Designing a minibinder against SpsF

The target is the spore coat polysaccharide biosynthesis protein SpsF, a cytidylyltransferase family member from Bacteroidia.

Target sequence, possibly a single domain: MIIPFWGEIGIFELILGRLKNAKLGVPIVLATTVNPSDDVLEEIANRHYVKVYRGSMDNVLDRFIKAAEIFGFDKIIRICADNPFLDMDALDYQITEFKNTDVDYWCYSLEDNTPTIKTHYGFWAEGIKLSTLKRIAKMTEEKLFQEHVTNFIYTYQEHFELHFEHIPKWIENEDFLRLTVDTDRDFQTAKLIYSELYSNNTSITVEKILAYIKSNHLLIDEMKNQINSNKK

Starting binder sequence: MTYIFFFRNARELNLLFRHLGLSFEDPRLIITIYQEPSPDGRGTWLRVRIRHPRFDRLTRRDYRFMRRNFGNRFYRVPRRR

Co-folded model of the target and the binder:
């Protein structure tokens, strides 16, 4: 996340800058580990006046609970640092709707209600209440669920009130799309796309991103290969 | 000026904030909160690295408040070289 992605800045710093510039009207917090390798993330967050919590190395669930409790949040939108193409308009809508909806979990989803966080698209975040995180902590001590909280909610859906916001079909139909960054090849692909679209443009939409990728069969082929190679 | 505090719990952090008139919503606040094992090994405590213009204006009264409530569990970070 610190390797130069656009100019001299890495993906994490890019996402922080985009979040700050979007003026979403909600606090931004970095919740990371006490591992010294994460010191650089704190330094970057401090430069951008982003609050920082550093806690458990192994228990993501506990980190989110503790951070939310200390900073006084009752609802959390989780944003992964591996999504440089995060859709800020969709995020703003999600924040607004989640504030006004009394549900445990608020996600963008495919038509079949598969949460987009479980897909490779890379445009969307997920919302969850603090009370829901605490309830999950009481229901399980399994490390897998402590590291991947969304898996618990999805596995045991009958215990939660879920909101599925279906994404547009014209996006869902492009199932080759892989903009999340998990591998070195994902990084190089994302870097290329970002440099082509953002060099001279001040407003990049999902429509523009998709149009660019669809015009380049080599990018489509690379994304399909990465999806097949990195199936869980 | 940057300070380091060691709080037993979040209530002590909130006590400092109330005394100094600080808020997590203040755009000038730079803060990192570390949850780490307490020195006695029986629990955890909060190490807080904090910077805000208010710390450039600490009075003798502020120091008495901090000493009374936190003892020696805080210090000013020297400027980097």
């Amino acid at each position: 996340m610190i390797i130069p992605f656009w100019g001299e800045i890495g993906i994490f710093e890019l996402i922080l800058g985009r979040l700050k510039n979007a003026k979403l009207g909600v606090p931004i917090v970095l919740a990371t580990t006490v591992n010294p390798s994460d010191d650089v993330l704190e330094e970057i967050a401090n430069r951008h006046y982003v609050k920082v919590y550093r806690g458990s190395m192994d228990n993501v669930l506990d980190r989110f609970i503790k951070a939310a409790e200390i900073f006084g949040f009752d609802k959390i939108i989780r944003i992964c640092a591996d999504n440089p193409f995060l859709d800020m308009d969709a995020l703003d809508y999600q924040i607004t709707e989640f504030k006004n909806t009394d549900v445990d979990y608020w996600c963008y989803s495919l038509e079949d209600n598969t949460p987009t966080i479980k897909t490779h698209y890379g445009f969307w975040a997920e919302g969850i209440k603090l009370s829901t995180l605490k309830r999950i902590a009481k229901m399980t001590e399994e490390k897998l669920f402590q590291e991947h909280v969304t898996n618990f909610i999805y596995t045991y859906q009958e215990h939660f009130e879920l909101h599925f916001e279906h994404i547009p079909k014209w996006i869902e139909n492009e199932d080759f799309l892989r903009l999340t960054v998990d591998t070195d090849r994902d990084f190089q692909t994302a870097k290329l796309i970002y440099s082509e679209l953002y060099s001279n443009n001040t407003s990049i939409t999902v429509e523009k991103i998709l149009a660019y990728i669809k015009s380049n069969h080599l990018l489509i082929d690379e994304m399909k290969n990465q999806i097949n190679s990195n199936k869980k | 000026m940057t300070y380091i505090f060691f709080f037993r719990n979040a209530r002590e952090l909130n006590l400092l904030f109330r005394h100094l008139g600080l808020s997590f919503e203040d755009p000038r606040l730079i803060i990192t909160i570390y949850q780490e094992p307490s020195p006695d090994g029986r629990g955890t405590w909060l190490r807080v690295r904090i910077r805000h213009p208010r710390f450039d204006r600490l009075t003798r009264r502020d120091y008495r408040f901090m000493r009374r409530n936190f003892g020696n569990r805080f210090y000013r970070v020297p400027r980097r070289r």

All structures and outcomes here are computed, not measured, and real binding may differ.

1. What happens when the binder's loop takes Phe24Tyr and Leu29Phe? Predicted binding is reduced, so the starting design remains the baseline. Tyr24 still rests against target Phe71 and adds a backbone hydrogen bond to target Lys51. Leu29 had both a backbone hydrogen bond and close contact with that lysine, whereas Phe29 only grazes it. The larger ring may fit poorly, but this variant cannot separate the substitutions.

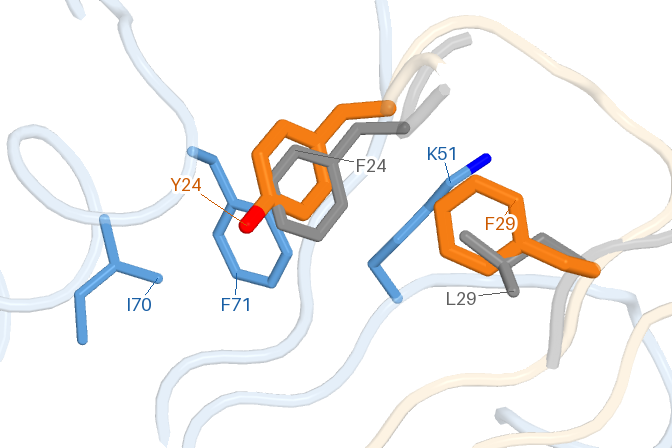
Phe24Tyr and Leu29Phe near target Lys51, Ile70 and Phe71, with old side chains gray, new ones orange and target residues blue. In every panel, a dashed line is a polar contact in that particular model; a bond that most other predictions lack is treated as absent in the text.

2. How do Ile30Met and Gln35Asp fare in the binder's second strand? Together they are predicted to be neutral, and neither is kept. Met30 lies against target Asn46 and Tyr49, as isoleucine did. Asp35 preserves glutamine's contacts and gains a salt bridge to target Lys66, but also sits near the like-charged Asp62.

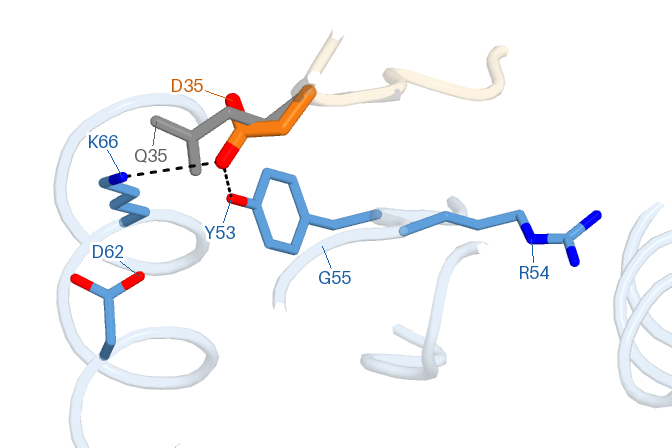
Gln35Asp with target Tyr53, Arg54, Gly55, Asp62 and Lys66.

3. Does exchanging isomers through Leu29Ile and Ile33Leu matter? Predicted binding is essentially unchanged, and the baseline stands. Ile29 largely lets go of target Lys51, while binder Phe24 gains a backbone hydrogen bond to it. Leu33 loses target Tyr53 but retains the backbone pairing with Val52 and Arg54 and the hydrophobic contact with Ile70 and Phe71.

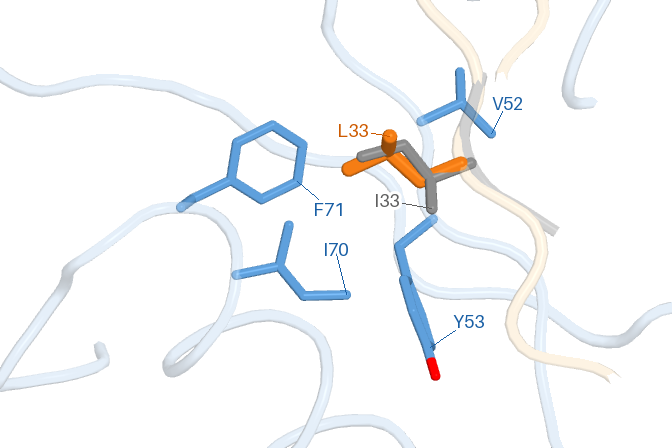
Ile33Leu with target Val52, Tyr53, Ile70 and Phe71.

4. What does Gln35Asp do alone? It is computed to be favorable and enters the baseline. Like glutamine, aspartate touches and hydrogen-bonds to target Tyr53 and pairs its backbone with Arg54. Its negative charge adds a salt bridge to Lys66, a plausible source of the gain. Met30 may have masked this benefit earlier.

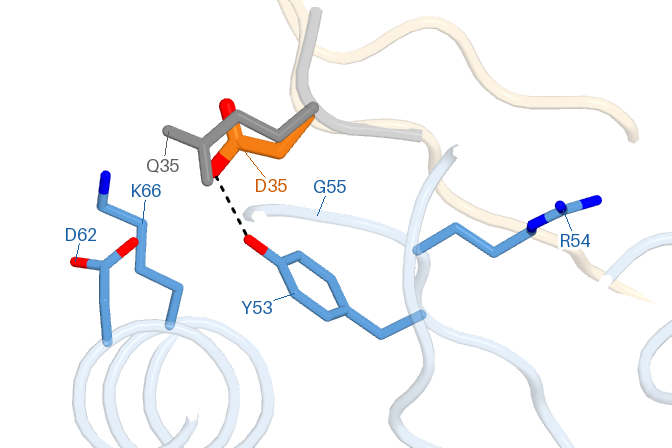
Gln35Asp beside target Tyr53, Arg54, Gly55, Asp62 and Lys66.

5. What follows when Tyr34Phe removes a binder hydroxyl? Predicted binding is about the same, so tyrosine stays. The ring still lies against target Arg54, but its hydrogen bond to Glu42 disappears. Binder Arg49 now forms a salt bridge with that glutamate, which may compensate.

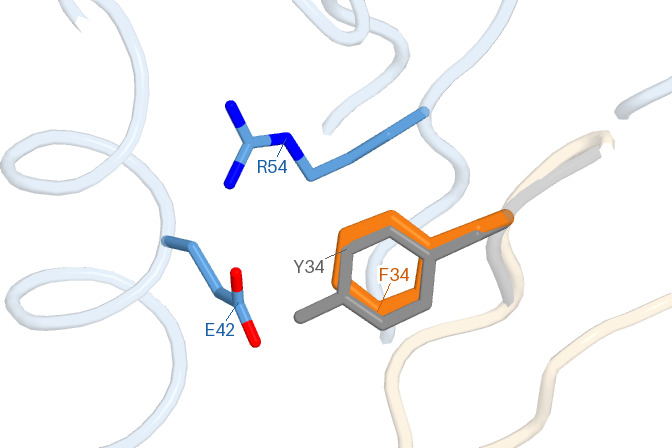
Tyr34Phe with target Glu42 and Arg54.

6. How does the binder respond to the hydrophobic Asp35Leu? The modelled interaction gets weaker. Leucine touches target Tyr53, Lys66 and Ile70, but gives up the Tyr53 hydrogen bond, the Lys66 salt bridge and the backbone pairing with Arg54. Nonpolar contact seems a poor exchange for these polar links, and Asp35 is retained.

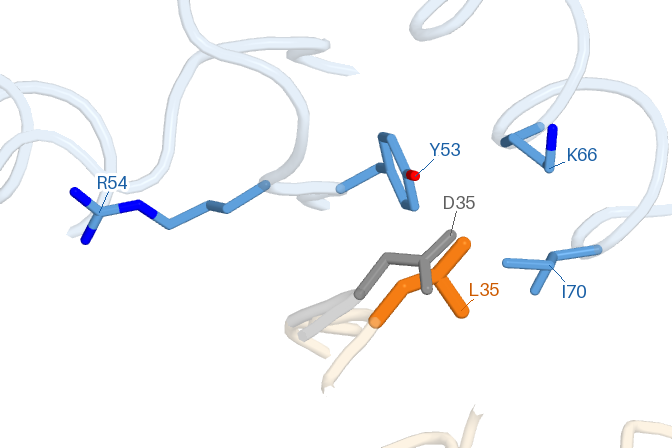
Asp35Leu with target Tyr53, Arg54, Lys66 and Ile70.

7. And what of an aromatic ring there, with Asp35Phe? This variant is disfavored by the calculation and set aside. Phenylalanine leans on target Tyr53 and Lys66 but loses the same polar links as leucine, suggesting that a broader surface cannot replace them.

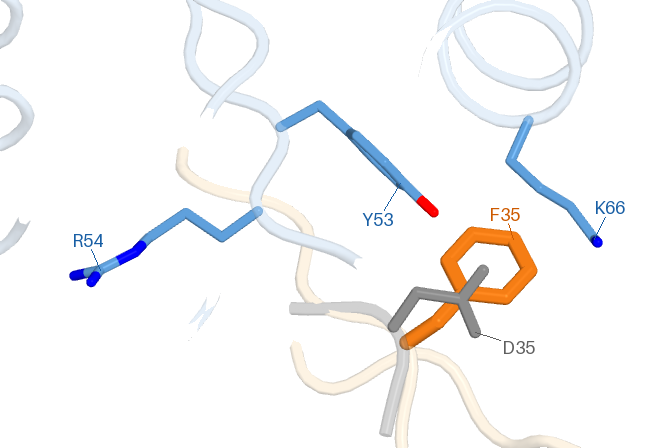
Asp35Phe with target Tyr53, Arg54 and Lys66.

8. What comes of shrinking binder side chains with Leu29Gly and Ile30Val? The pair is predicted to be deleterious and is dropped. Val30 still reaches target Asn46 and Tyr49. Gly29 makes a backbone hydrogen bond to target Lys51 but has no side chain to lay against it. Since Ile29 was tolerated with little contact, glycine's flexibility or valine's smaller surface may be the cost.

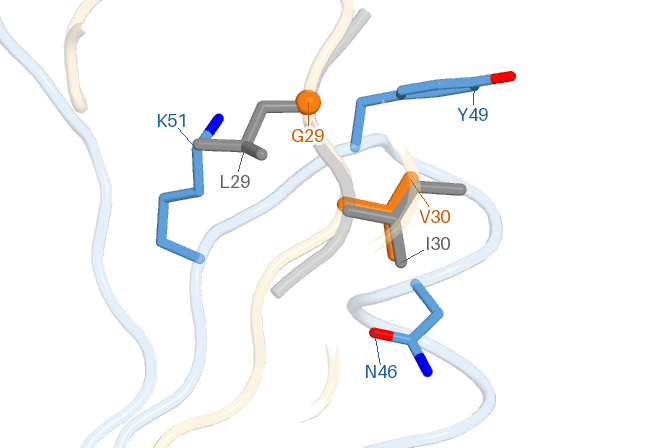
Leu29Gly and Ile30Val with target Asn46, Tyr49 and Lys51.

9. How does Phe24Tyr behave by itself? It is predicted to be neutral, and the baseline keeps phenylalanine. Either ring meets target Phe71, and the hydroxyl finds no target partner. This points toward Leu29Phe as the liability in the first variant, although the baseline has since changed.

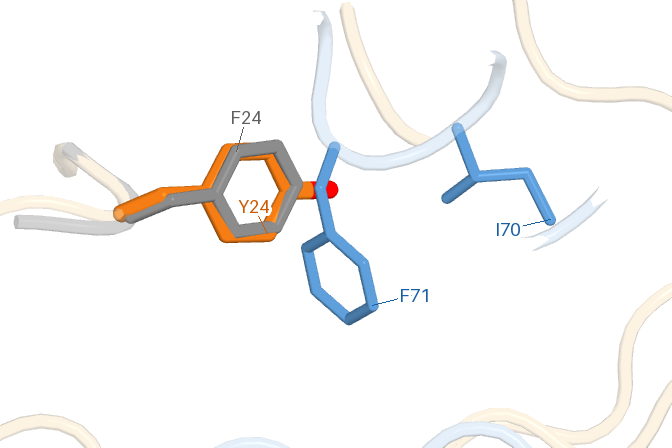
Phe24Tyr with target Ile70 and Phe71.

10. What do Ile31Tyr and Ile33Gln do to the binder's strand? They are computed to be unfavorable and are not adopted. Tyr31 trades target Lys51 for Phe71, while Gln33 keeps Ile70 but loses Tyr53 and Phe71. Binder Asp35 also loses its backbone bond to target Arg54, and binder Leu46 leaves target Ile70. A polar amide probably suits this hydrophobic patch poorly, though the bulky tyrosine may contribute.

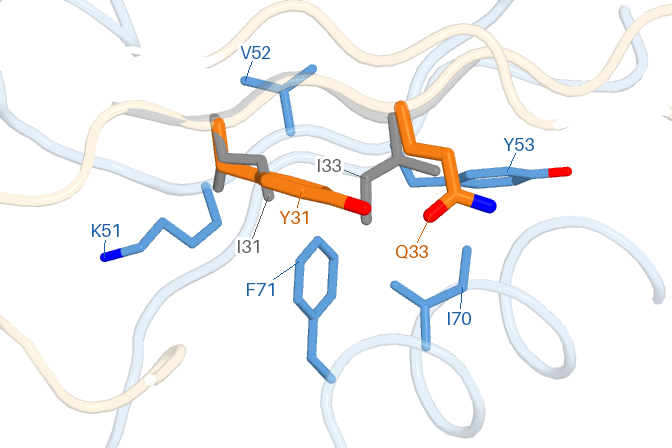
Ile31Tyr and Ile33Gln with target Lys51, Val52, Tyr53, Ile70 and Phe71.

11. What results from the conservative pair Thr32Ser and Asp35Glu? Predicted binding is effectively unchanged, leaving the baseline as it is. Ser32 keeps the hydrogen bond to target Glu42 and adds one to Asn46, but no longer touches Arg54. Glu35 maintains the Tyr53 hydrogen bond and Lys66 salt bridge while approaching the negative Asp62, so either acid appears workable.

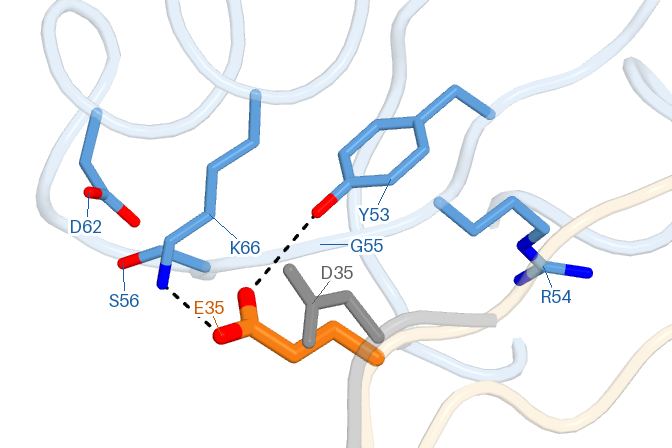
Asp35Glu with target Tyr53, Arg54, Gly55, Ser56, Asp62 and Lys66.

12. What if Thr32Ser comes with Asn14Tyr, in the binder's first helix? The modelled interaction gets stronger, and both join the baseline. Asn14 had no lasting target contact, whereas the longer Tyr14 hydrogen-bonds to the backbone of target Glu69 and Ile70. Ser32 again bonds to Glu42 and Asn46. The helix's new foothold is an appealing explanation, but neither substitution is tested alone.

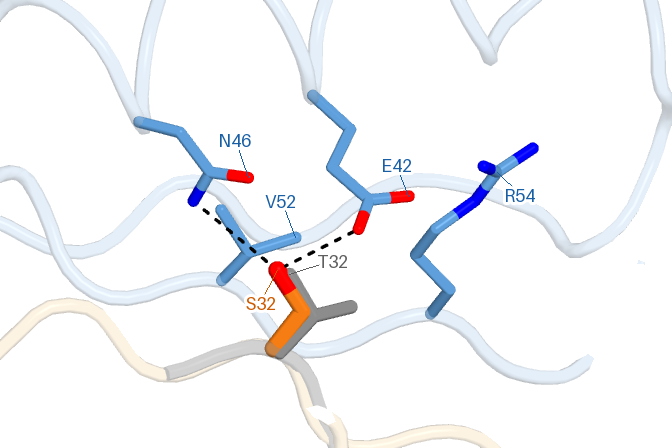
Thr32Ser with target Glu42, Asn46, Val52 and Arg54.

13. Do Leu15Ala in that helix and Glu25Gln in the loop make a difference? The calculation finds them neutral, and neither is carried forward. Binder position 15 makes no steady target contact with either side chain, and Gln25 merely brushes target Pro27, so the interface changes little.

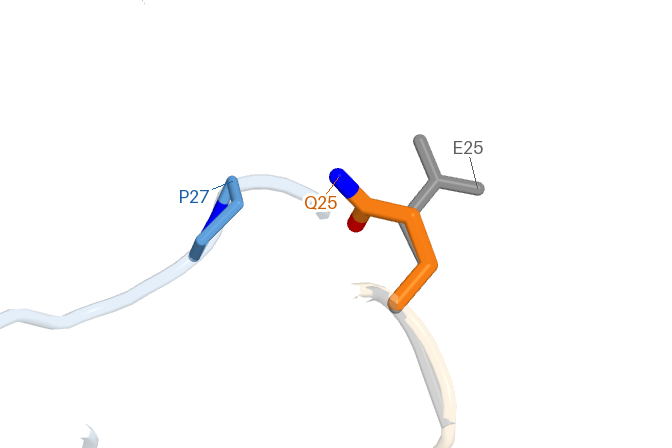
Glu25Gln with target Pro27.

14. What about Phe17Leu in the helix with Trp45Gln in the binder's third strand? Predicted binding is improved, and this becomes the baseline. Neither position holds a steady target contact before or after. Elsewhere, binder Tyr14 settles against target Ile70, while binder Asp35 loses its Lys66 salt bridge and moves away from Gly55 and Asp62. The binder may sit differently, but the contacts do not clearly explain the gain.

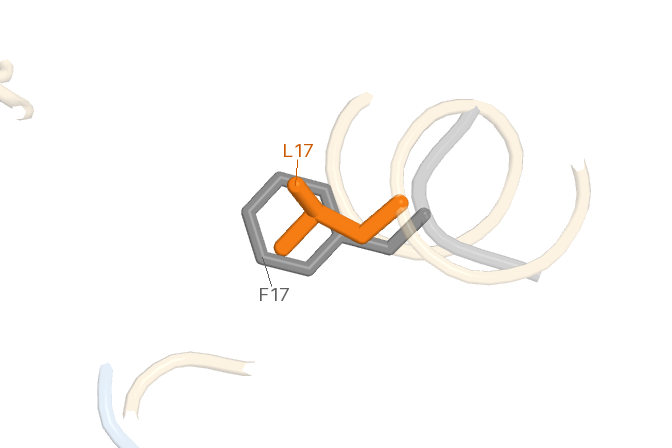
Phe17Leu, with no target residue close enough to be drawn.

15. With the salt bridge gone, how does Asp35Val fare? It is predicted to be deleterious, so aspartate stays. Valine still touches target Tyr53 and pairs its backbone with Arg54, but cannot hydrogen-bond through its side chain. Binder Tyr14 also loses its close fit against target Ile70. Leucine, phenylalanine and valine all forfeit the Tyr53 hydrogen bond, suggesting that this link matters.

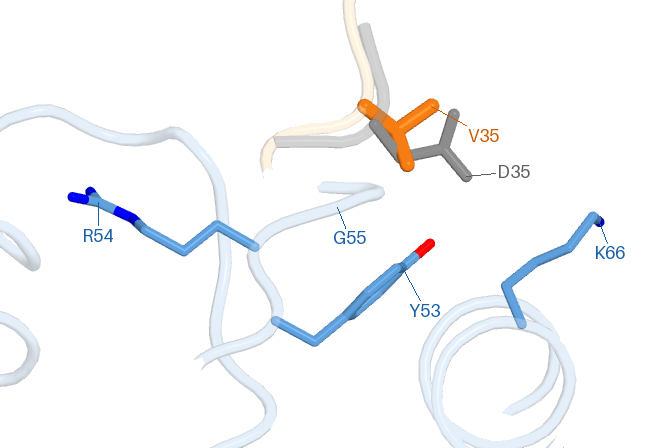
Asp35Val with target Tyr53, Arg54, Gly55 and Lys66.

16. What is the effect of Ile31Val with Ser32Asp? The calculation disfavors the pair, and the baseline holds. Val31 keeps its backbone pairing with target Val52 but falls short of Lys51. Asp32 still bonds to target Asn46, yet puts a negative charge beside Glu42, where serine offered a hydrogen bond. Repulsion is a likely contributor, though binder Tyr14 also loses its bond to target Glu69.

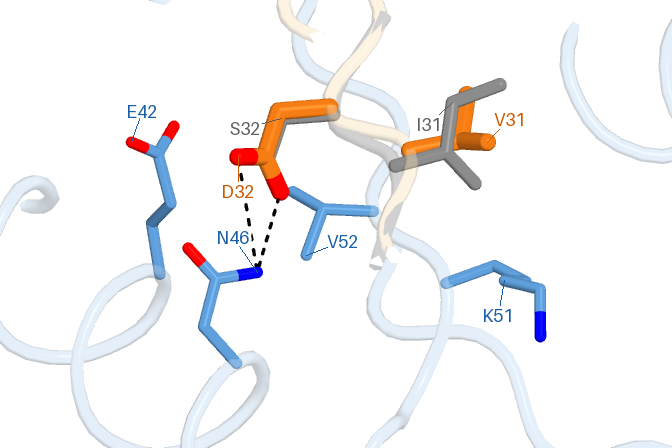
Ile31Val and Ser32Asp with target Glu42, Asn46, Lys51 and Val52.

17. How do Ile31Leu and Ser32Thr compare at the same positions? Predicted binding is about unchanged, and they are not kept. Leu31 retains target Lys51 and also reaches Phe71. Thr32 exchanges the Asn46 hydrogen bond for contact with Arg54 while still bonding to Glu42, so either small hydroxyl side chain seems suitable.

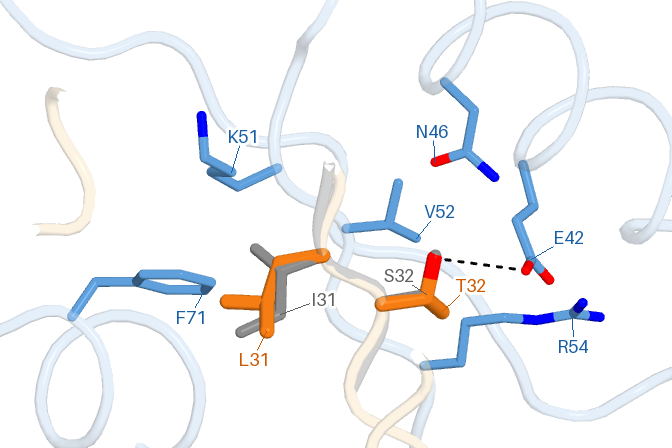
Ile31Leu and Ser32Thr with target Glu42, Asn46, Lys51, Val52, Arg54 and Phe71.

18. Where do Phe24Ile and Ile30Met lead? They are predicted to be neutral, and the baseline stays. Ile24 still meets target Phe71, and Met30 still meets Asn46 and Tyr49. Binder Ala10 and Glu25 gain contact with target Ile70 and Pro27, respectively, perhaps balancing binder Tyr14's lost bond to target Glu69 and binder Leu29's looser fit against target Lys51.

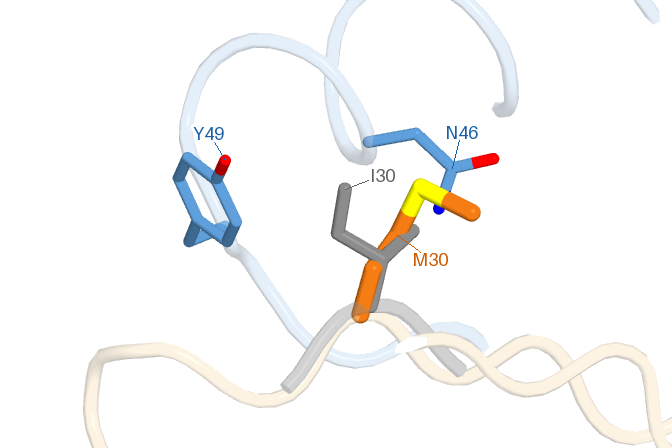
Ile30Met with target Asn46 and Tyr49.

The best design overall is variant 14, carrying Asn14Tyr, Phe17Leu, Thr32Ser, Gln35Asp and Trp45Gln. Its predicted binding is far better than that of the starting design, and its interface is modelled with confidence.

Final binder sequence: MTYIFFFRNARELYLLLRHLGLSFEDPRLIISIYDEPSPDGRGTQLRVRIRHPRFDRLTRRDYRFMRRNFGNRFYRVPRRR

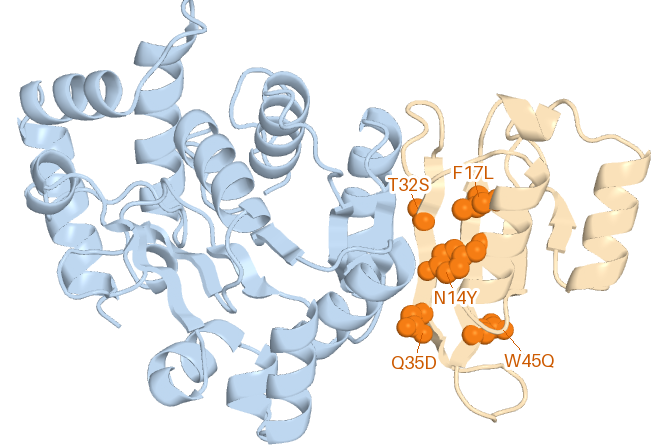
The whole final complex, with the target pale blue, the binder pale orange and side chains that differ from the start as orange spheres.

What does this target want from a binder? The predictions favor a strand whose backbone, at binder positions 31, 33 and 35, pairs with target Val52 and Arg54. Isoleucine or leucine suits position 31, against target Lys51, and position 33, against target Ile70 and Phe71. Position 32 favors serine or threonine facing target Glu42, and position 34 accepts tyrosine or phenylalanine against target Arg54. Position 35 favors an acid that hydrogen-bonds to target Tyr53, with or without a salt bridge to Lys66.

Around this strand, the modelled interface uses hydrophobic binder residues at 24, 29, 30 and 46, plus Tyr14 reaching target Glu69 and Ile70. The predictions argue against nonpolar side chains at binder position 35. Less certainly, because each came with another substitution, they discourage phenylalanine or glycine at 29, valine at 30, tyrosine or valine at 31, aspartate at 32 and glutamine at 33.